The target is a DRBM domain-containing protein from Omphalotaceae, possibly a single domain of it.

Target sequence: MNPILPSPLISTISLSMDEFVHALNNLAQSRHLTVYYSDTHTGTQHAGVWLSIVYINGVEHGRGTGTSRKDAHAAAAKEALRVLELV

Starting minibinder sequence: SPLDEPRVREYERDGLRMKVRLSPELLTVDIDKGGVIGQGVGYAPFSNLSEEDIEEILRLMREGFEELVKLPPEEIHRVMKEKMDRVEEIVRRN

Co-folded model of the target and the binder:
């Protein structure tokens, strides 16, 4: 396997939210950790904000905001990855 | 496997709607309270659970619904986190 070079098939995958969420899911699965996202949306459809809080084995590991749920998810997952890599 | 077909529960009262879907690796809880939209998404190996544990998880979600009926939408994160902590304990003991 050549992890340094991306394959041609990667071009069909969304690279924003999926990268961080997939990475967190893979790490959590390998360590037998439970992942829970709690998302809420407030405000109007055009001016609303999503808040996502991610918990790993019940412990908050990150929060994210965004204009979409996917962006809030990705931001929360990115923060959780930083926390898990420090340990 | 008791989860060959996903378990689905829907509740509605006093402007609160909740839909629970439990499948082998995913639990989703969709919430609408007075126009505030919430969603809980849990990833865990639920396929390993007994029927009794699955029923307990579903009862916990109903319990969260009953509590949220009486509370403002700002409590969605707290109430559902509390229930998910208990779900996690069920998963971990298996």
């Amino acid at each position: 396997m050549n992890p340094i070079l991306p394959s041609p098939l990667i071009s069909t995958i969304s690279l924003s939210m999926d990268e961080f969420v997939h990475a967190l899911n893979n790490l959590a699965q390998s360590r037998h950790l439970t992942v829970y996202y709690s998302d809420t949306h407030t405000g109007t459809q055009h001016a609303g904000v999503w808040l996502s809080i991610v918990y790993i084995n019940g412990v908050e590991h990150g929060r994210g905001t965004g204009t979409s749920r996917k962006d809030a998810h990705a931001a929360a997952a990115k923060e959780a990855l930083r926390v898990l890599e420090l340990v | 496997s008791p989860l060959d077909e996903p378990r689905v529960r829907e509740y509605e009262r006093d402007g609160l709607r909740m839909k629970v879907r439990l499948s082998p690796e995913l639990l989703t809880v969709d919430i609408d309270k007075g126009g505030v939209i919430g969603q809980g998404v849990g990833y865990a190996p639920f396929s390993n659970l007994s029927e009794e544990d699955i029923e307990e998880i579903l009862r916990l979600m109903r319990e969260g619904f009953e509590e949220l009926v009486k509370l403002p939408p700002e409590e969605i994160h707290r109430v559902m986190k509390e229930k998910m902590d208990r779900v996690e304990e069920i998963v971990r003991r298996n």

All structures and binding outcomes here are computed predictions, with no affinity measurements behind them.

The first design, Q39E + D85E, is predicted to destabilize the complex severely. The binder's Q39, on strand 4, pairs backbone to backbone with target D39 and hydrogen-bonds to target R69, while its D85, on helix 2, only grazes target G58. The variant cannot be placed reliably on the target, and the loss cannot be assigned to either change. The starting design remains the current lead.

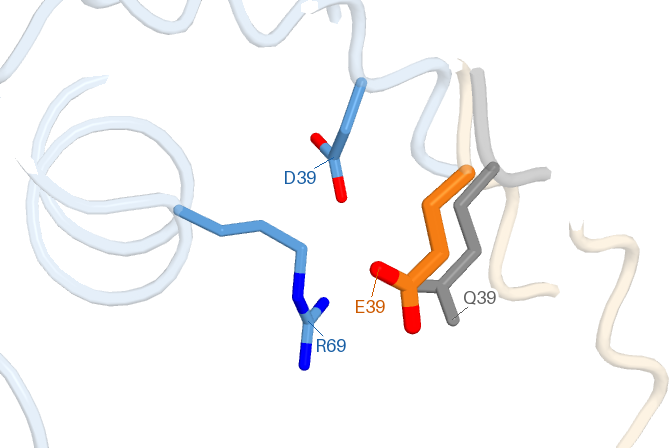
Q39E near target D39 and R69, with the old side chain in gray, the new one in orange and target residues in blue. Throughout, dashed lines are the polar contacts of just the one model drawn; the description keeps to bonds found in a majority of the models.

With I37T, predicted affinity falls sharply. The binder's I37, also on strand 4, makes a backbone hydrogen bond with target H41 and rests against target W50. No dependable binding mode emerges for the variant. Threonine keeps the branched shape but is smaller and polar, so it probably covers the tryptophan ring poorly.

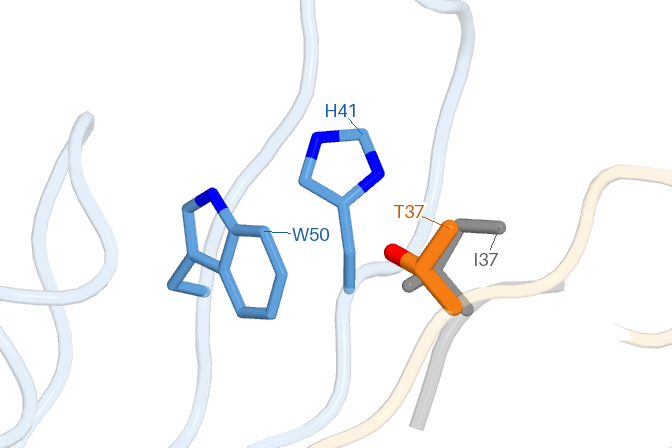
I37T beside target H41 and W50.

H77E is expected to hurt badly. From helix 2, the binder's H77 hydrogen-bonds to target S38 and lies against target I53. With glutamate there, the model settles on no clear arrangement of the two chains. A plausible reason is that a negative charge is costly to bury against this uncharged patch of the target's sheet.

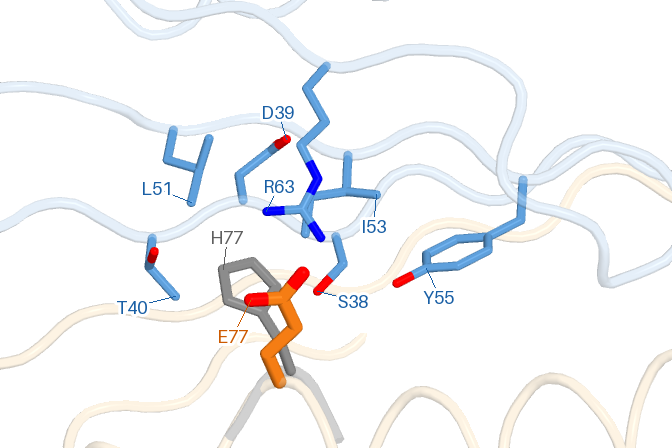
H77E laid onto the earlier design's pose, with target S38, D39, T40, L51, I53, Y55 and R63.

K81H is predicted to impair binding greatly. The binder's K81, one helical turn further on, leans on target Y55 and hydrogen-bonds to the backbone of target G58. The variant's position on the target is uncertain. Lysine offers a long hydrocarbon stem with a donor at its tip, and the shorter, stiffer histidine probably cannot do both jobs.

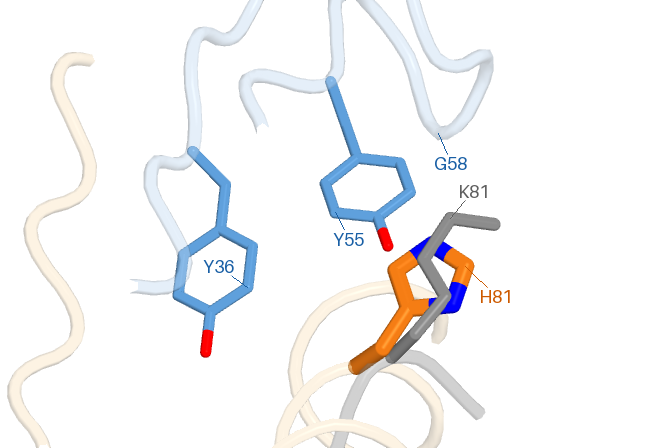
K81H with target Y36, Y55 and G58.

G42A + M80F leaves predicted affinity about the same. Binder position 42, on strand 4, only brushes target V35 and Y36 before and after, and position 80, on helix 2, stays in marginal contact with target Y36. The extra bulk seems to fit without forming anything useful, and neither change is kept.

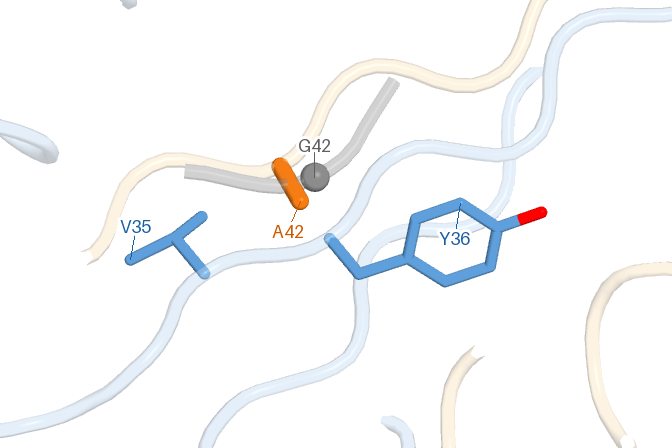
G42A next to target V35 and Y36.

For D85L, predicted affinity decreases steeply. The binder's D85 has only slight contact with target G58, yet the leucine variant yields no trustworthy model of the complex. The contacts do not explain a loss of this size.

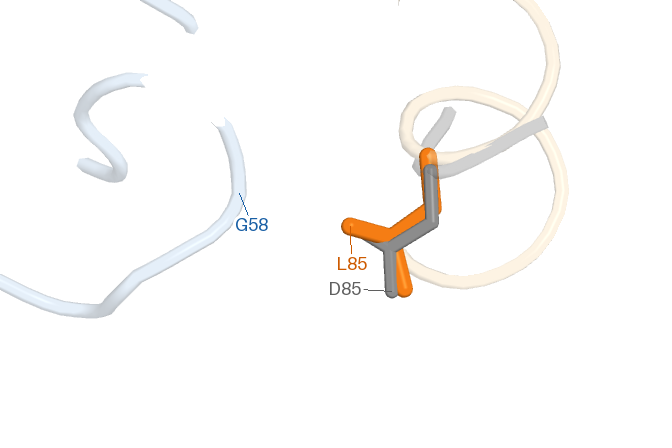
D85L near target G58.

V41E + H77E is predicted to destabilize the complex heavily. The binder's V41, on strand 4, contributes a backbone hydrogen bond with target Y37, and H77 again gives way to an acid beside target S38 and I53. The variant has no well-defined placement. H77E had a similar effect alone, so this design says little about V41E.

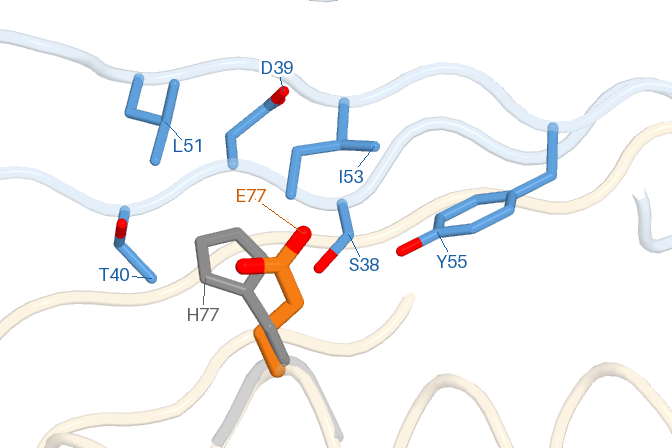
H77E laid onto the earlier design's pose, with target S38, D39, T40, L51, I53 and Y55.

V41E on its own is predicted to improve binding. The glutamate keeps the backbone bond with target Y37, adds a salt bridge with target R69 and lies against target H73. Elsewhere, the binder's E88 picks up a hydrogen bond to target T34. The gain probably comes from a longer, acidic side chain reaching a basic patch on the target's helix that valine left unused. This also points to H77E as the cause of the previous loss. The V41E design becomes the current lead.

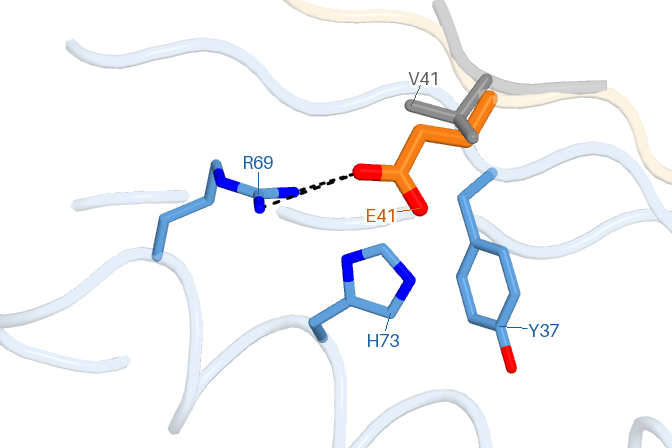
V41E with target Y37, R69 and H73.

Y43R + E88R is expected to hurt considerably. The binder's Y43, on strand 4, pairs with the backbone of target V35 and sits against target V35 and Y37. Its E88, on helix 2, contacts target T34 and N57 and hydrogen-bonds to T34 and the backbone of G58. The variant cannot be docked with any certainty. Losing the aromatic ring or reversing the charge could each be responsible.

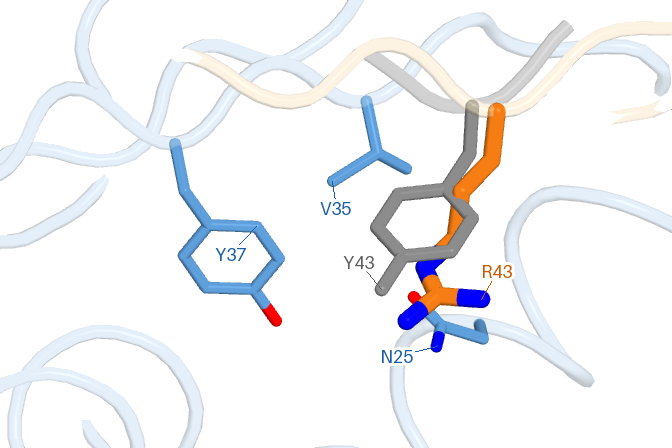
Y43R laid onto the earlier design's pose, with target N25, V35 and Y37.

With G40F + H77R, predicted affinity rises sharply. On strand 4, the binder's G40 hardly reached target Y36 and Y37, whereas F40 lies across target Y36, S38 and T40. In the current lead, H77 hydrogen-bonds to target S38 and T40 and contacts S38, D39, T40 and I53. R77 keeps all of these except the D39 contact, and adds packing against target L51 and hydrogen bonds to the backbone of S38 and L51. Elsewhere, the binder's K81 stops packing against target G58, and its E88 loses the bond to target T34.

The phenyl ring probably fills space that glycine left empty, while arginine's reach and multiple donors suit the sheet's hydroxyls and carbonyls. Neither change is tested alone, so the credit belongs to the pair. Both join V41E in the current lead.

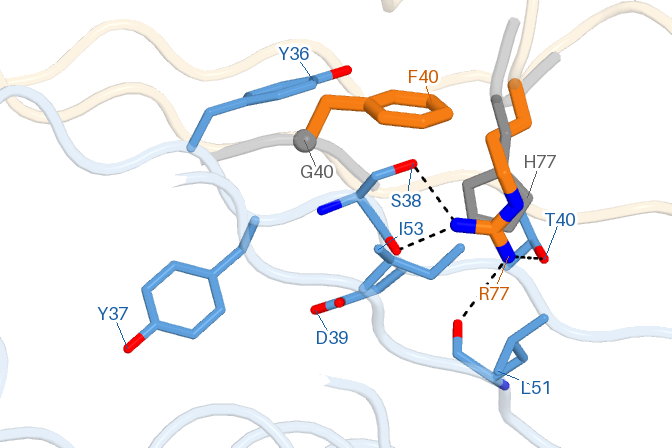
H77R and G40F with target Y36, Y37, S38, D39, T40, L51 and I53.

I37V + Y43F is predicted to impair binding substantially. Both binder positions keep their backbone bonds, but V37 no longer reaches target W50, and F43 retains target Y37 while losing V35. The binder's F40 also slips off target T40, and its E88 gains contact with target N57. The lost W50 contact fits the I37T result, though the missing tyrosine hydroxyl may matter too.

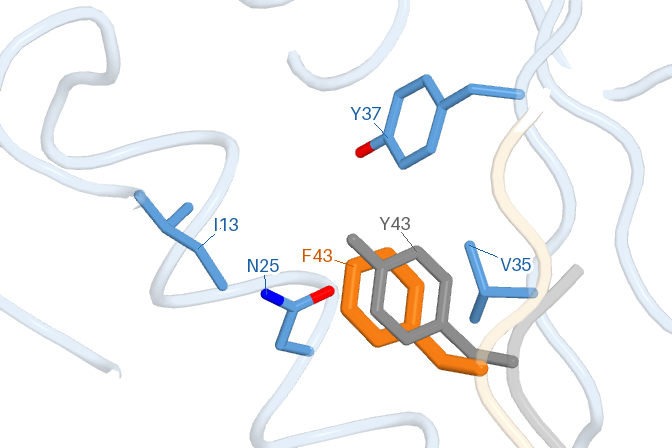
Y43F with target I13, N25, V35 and Y37.

Q39E, now alone and on the current lead, makes predicted affinity fall steeply. The backbone bond with target D39 remains, the hydrogen bond to target R69 becomes a salt bridge, and the side chain gains contact with target W50. The contacts look favorable and do not explain the loss. One possibility is that an added acid is unwelcome near target D39 and binder E41, which already pairs with R69. The earlier loss with Q39E + D85E came without E41, so crowding at R69 may be only part of the story.

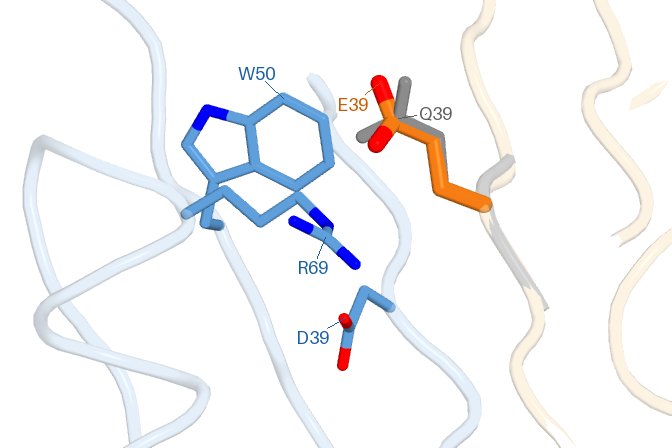
Q39E with target D39, W50 and R69.

V36I is predicted to destabilize the complex markedly. The binder's V36, on strand 4, skims target H41 and T42, and isoleucine skims only H41. So small a difference in contacts does not account for the outcome.

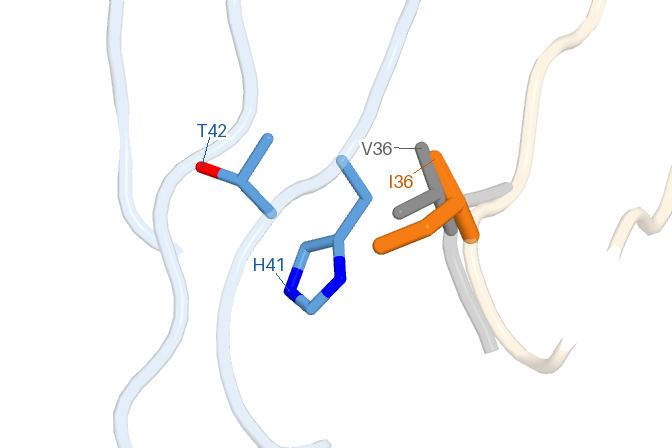
V36I near target H41 and T42.

G42M has no clear effect on predicted affinity. Where the binder's glycine scarcely met target V35 and Y36, methionine settles against target T34 and Y36. Together with the earlier design containing G42A, this suggests that the position has room to spare but that filling it earns little. The current lead keeps its glycine.

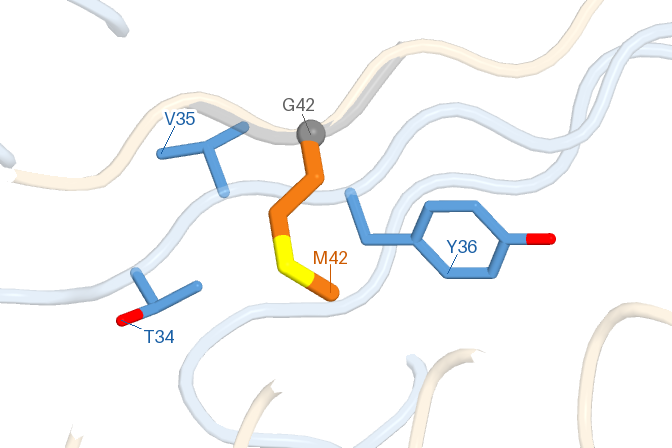
G42M with target T34, V35 and Y36.

With I37Q + Q39N, predicted affinity decreases greatly. Both binder positions keep their backbone bonds, and Q37 still lies against target W50. The shorter N39 touches target R69 but no longer hydrogen-bonds to it. Further along the binder, F40 loses target Y36 and T40, Y43 trades target V35 for N25, and D85 gains a hydrogen bond to target Y36, which suggests a shift across the interface. Either a polar group against the tryptophan or the shortened amide could be the cause.

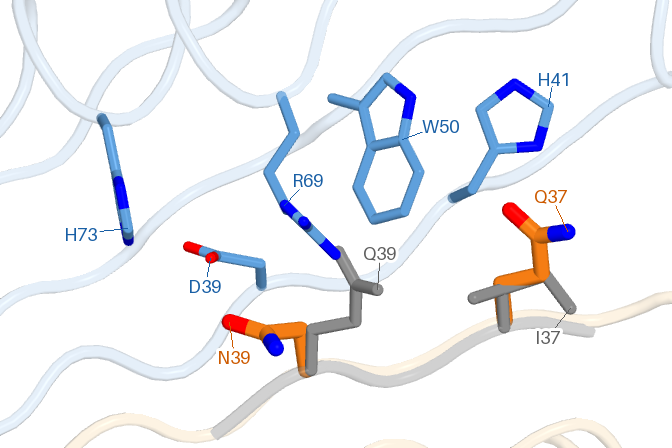
Q39N and I37Q with target D39, H41, W50, R69 and H73.

K70S is expected to hurt a great deal. Binder position 70, on helix 1, has no persistent contact with the target as either lysine or serine. The binder's E88 gains contact with target N57, but that happens in every variant of the current lead, including the neutral G42M. The contacts offer no explanation, although an effect on the binder's own fold is possible.

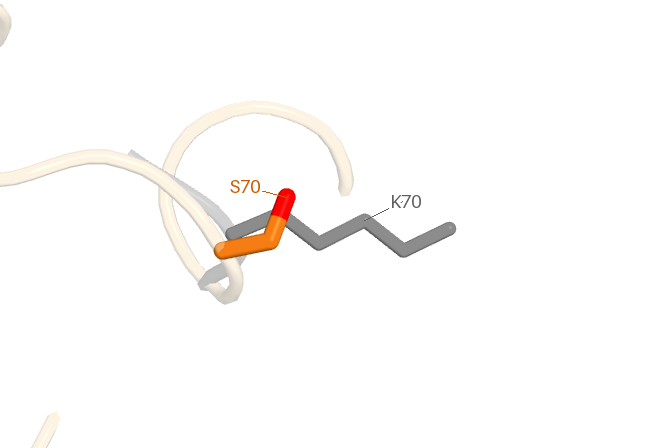
K70S, with no target residue close enough to be drawn.

The best design overall carries G40F + V41E + H77R. It is predicted to bind far better than the starting design, and its interface is modelled with confidence.

Final sequence: SPLDEPRVREYERDGLRMKVRLSPELLTVDIDKGGVIGQFEGYAPFSNLSEEDIEEILRLMREGFEELVKLPPEEIRRVMKEKMDRVEEIVRRN

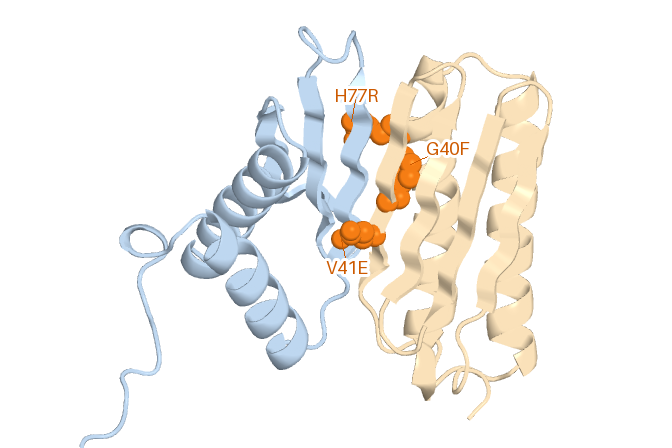
The whole final complex, with the target in pale blue, the binder in pale orange and the side chains that differ from the start as orange spheres.

The predictions favor a binder that extends the target's sheet, with binder positions 37, 39, 41 and 43 pairing with the backbone of target H41, D39, Y37 and V35. Along that strand, they favor isoleucine at 37 against target W50, neutral glutamine at 39 and glutamate at 41 toward target R69, and tyrosine at 43 over target V35 and Y37, although position 43 is only varied alongside other changes.

Across the face of the sheet, the favored combination is an aromatic ring at binder position 40 and arginine at 77, together covering target Y36, S38, T40, L51 and I53. The binder's helix 2 also supplies the long K81 for target Y36, Y55 and G58, M84 for Y36, and E88 for the backbone of G58.

The changes predicted to hurt, and so best avoided, include an acid at binder position 39 or 77, a smaller or polar residue at 37, and histidine at 81. Extra bulk at 42 brings no predicted gain. The binder's V36, K70 and D85 are best left as they are, since the replacements tried are predicted to be costly even though these residues make little or no contact with the target.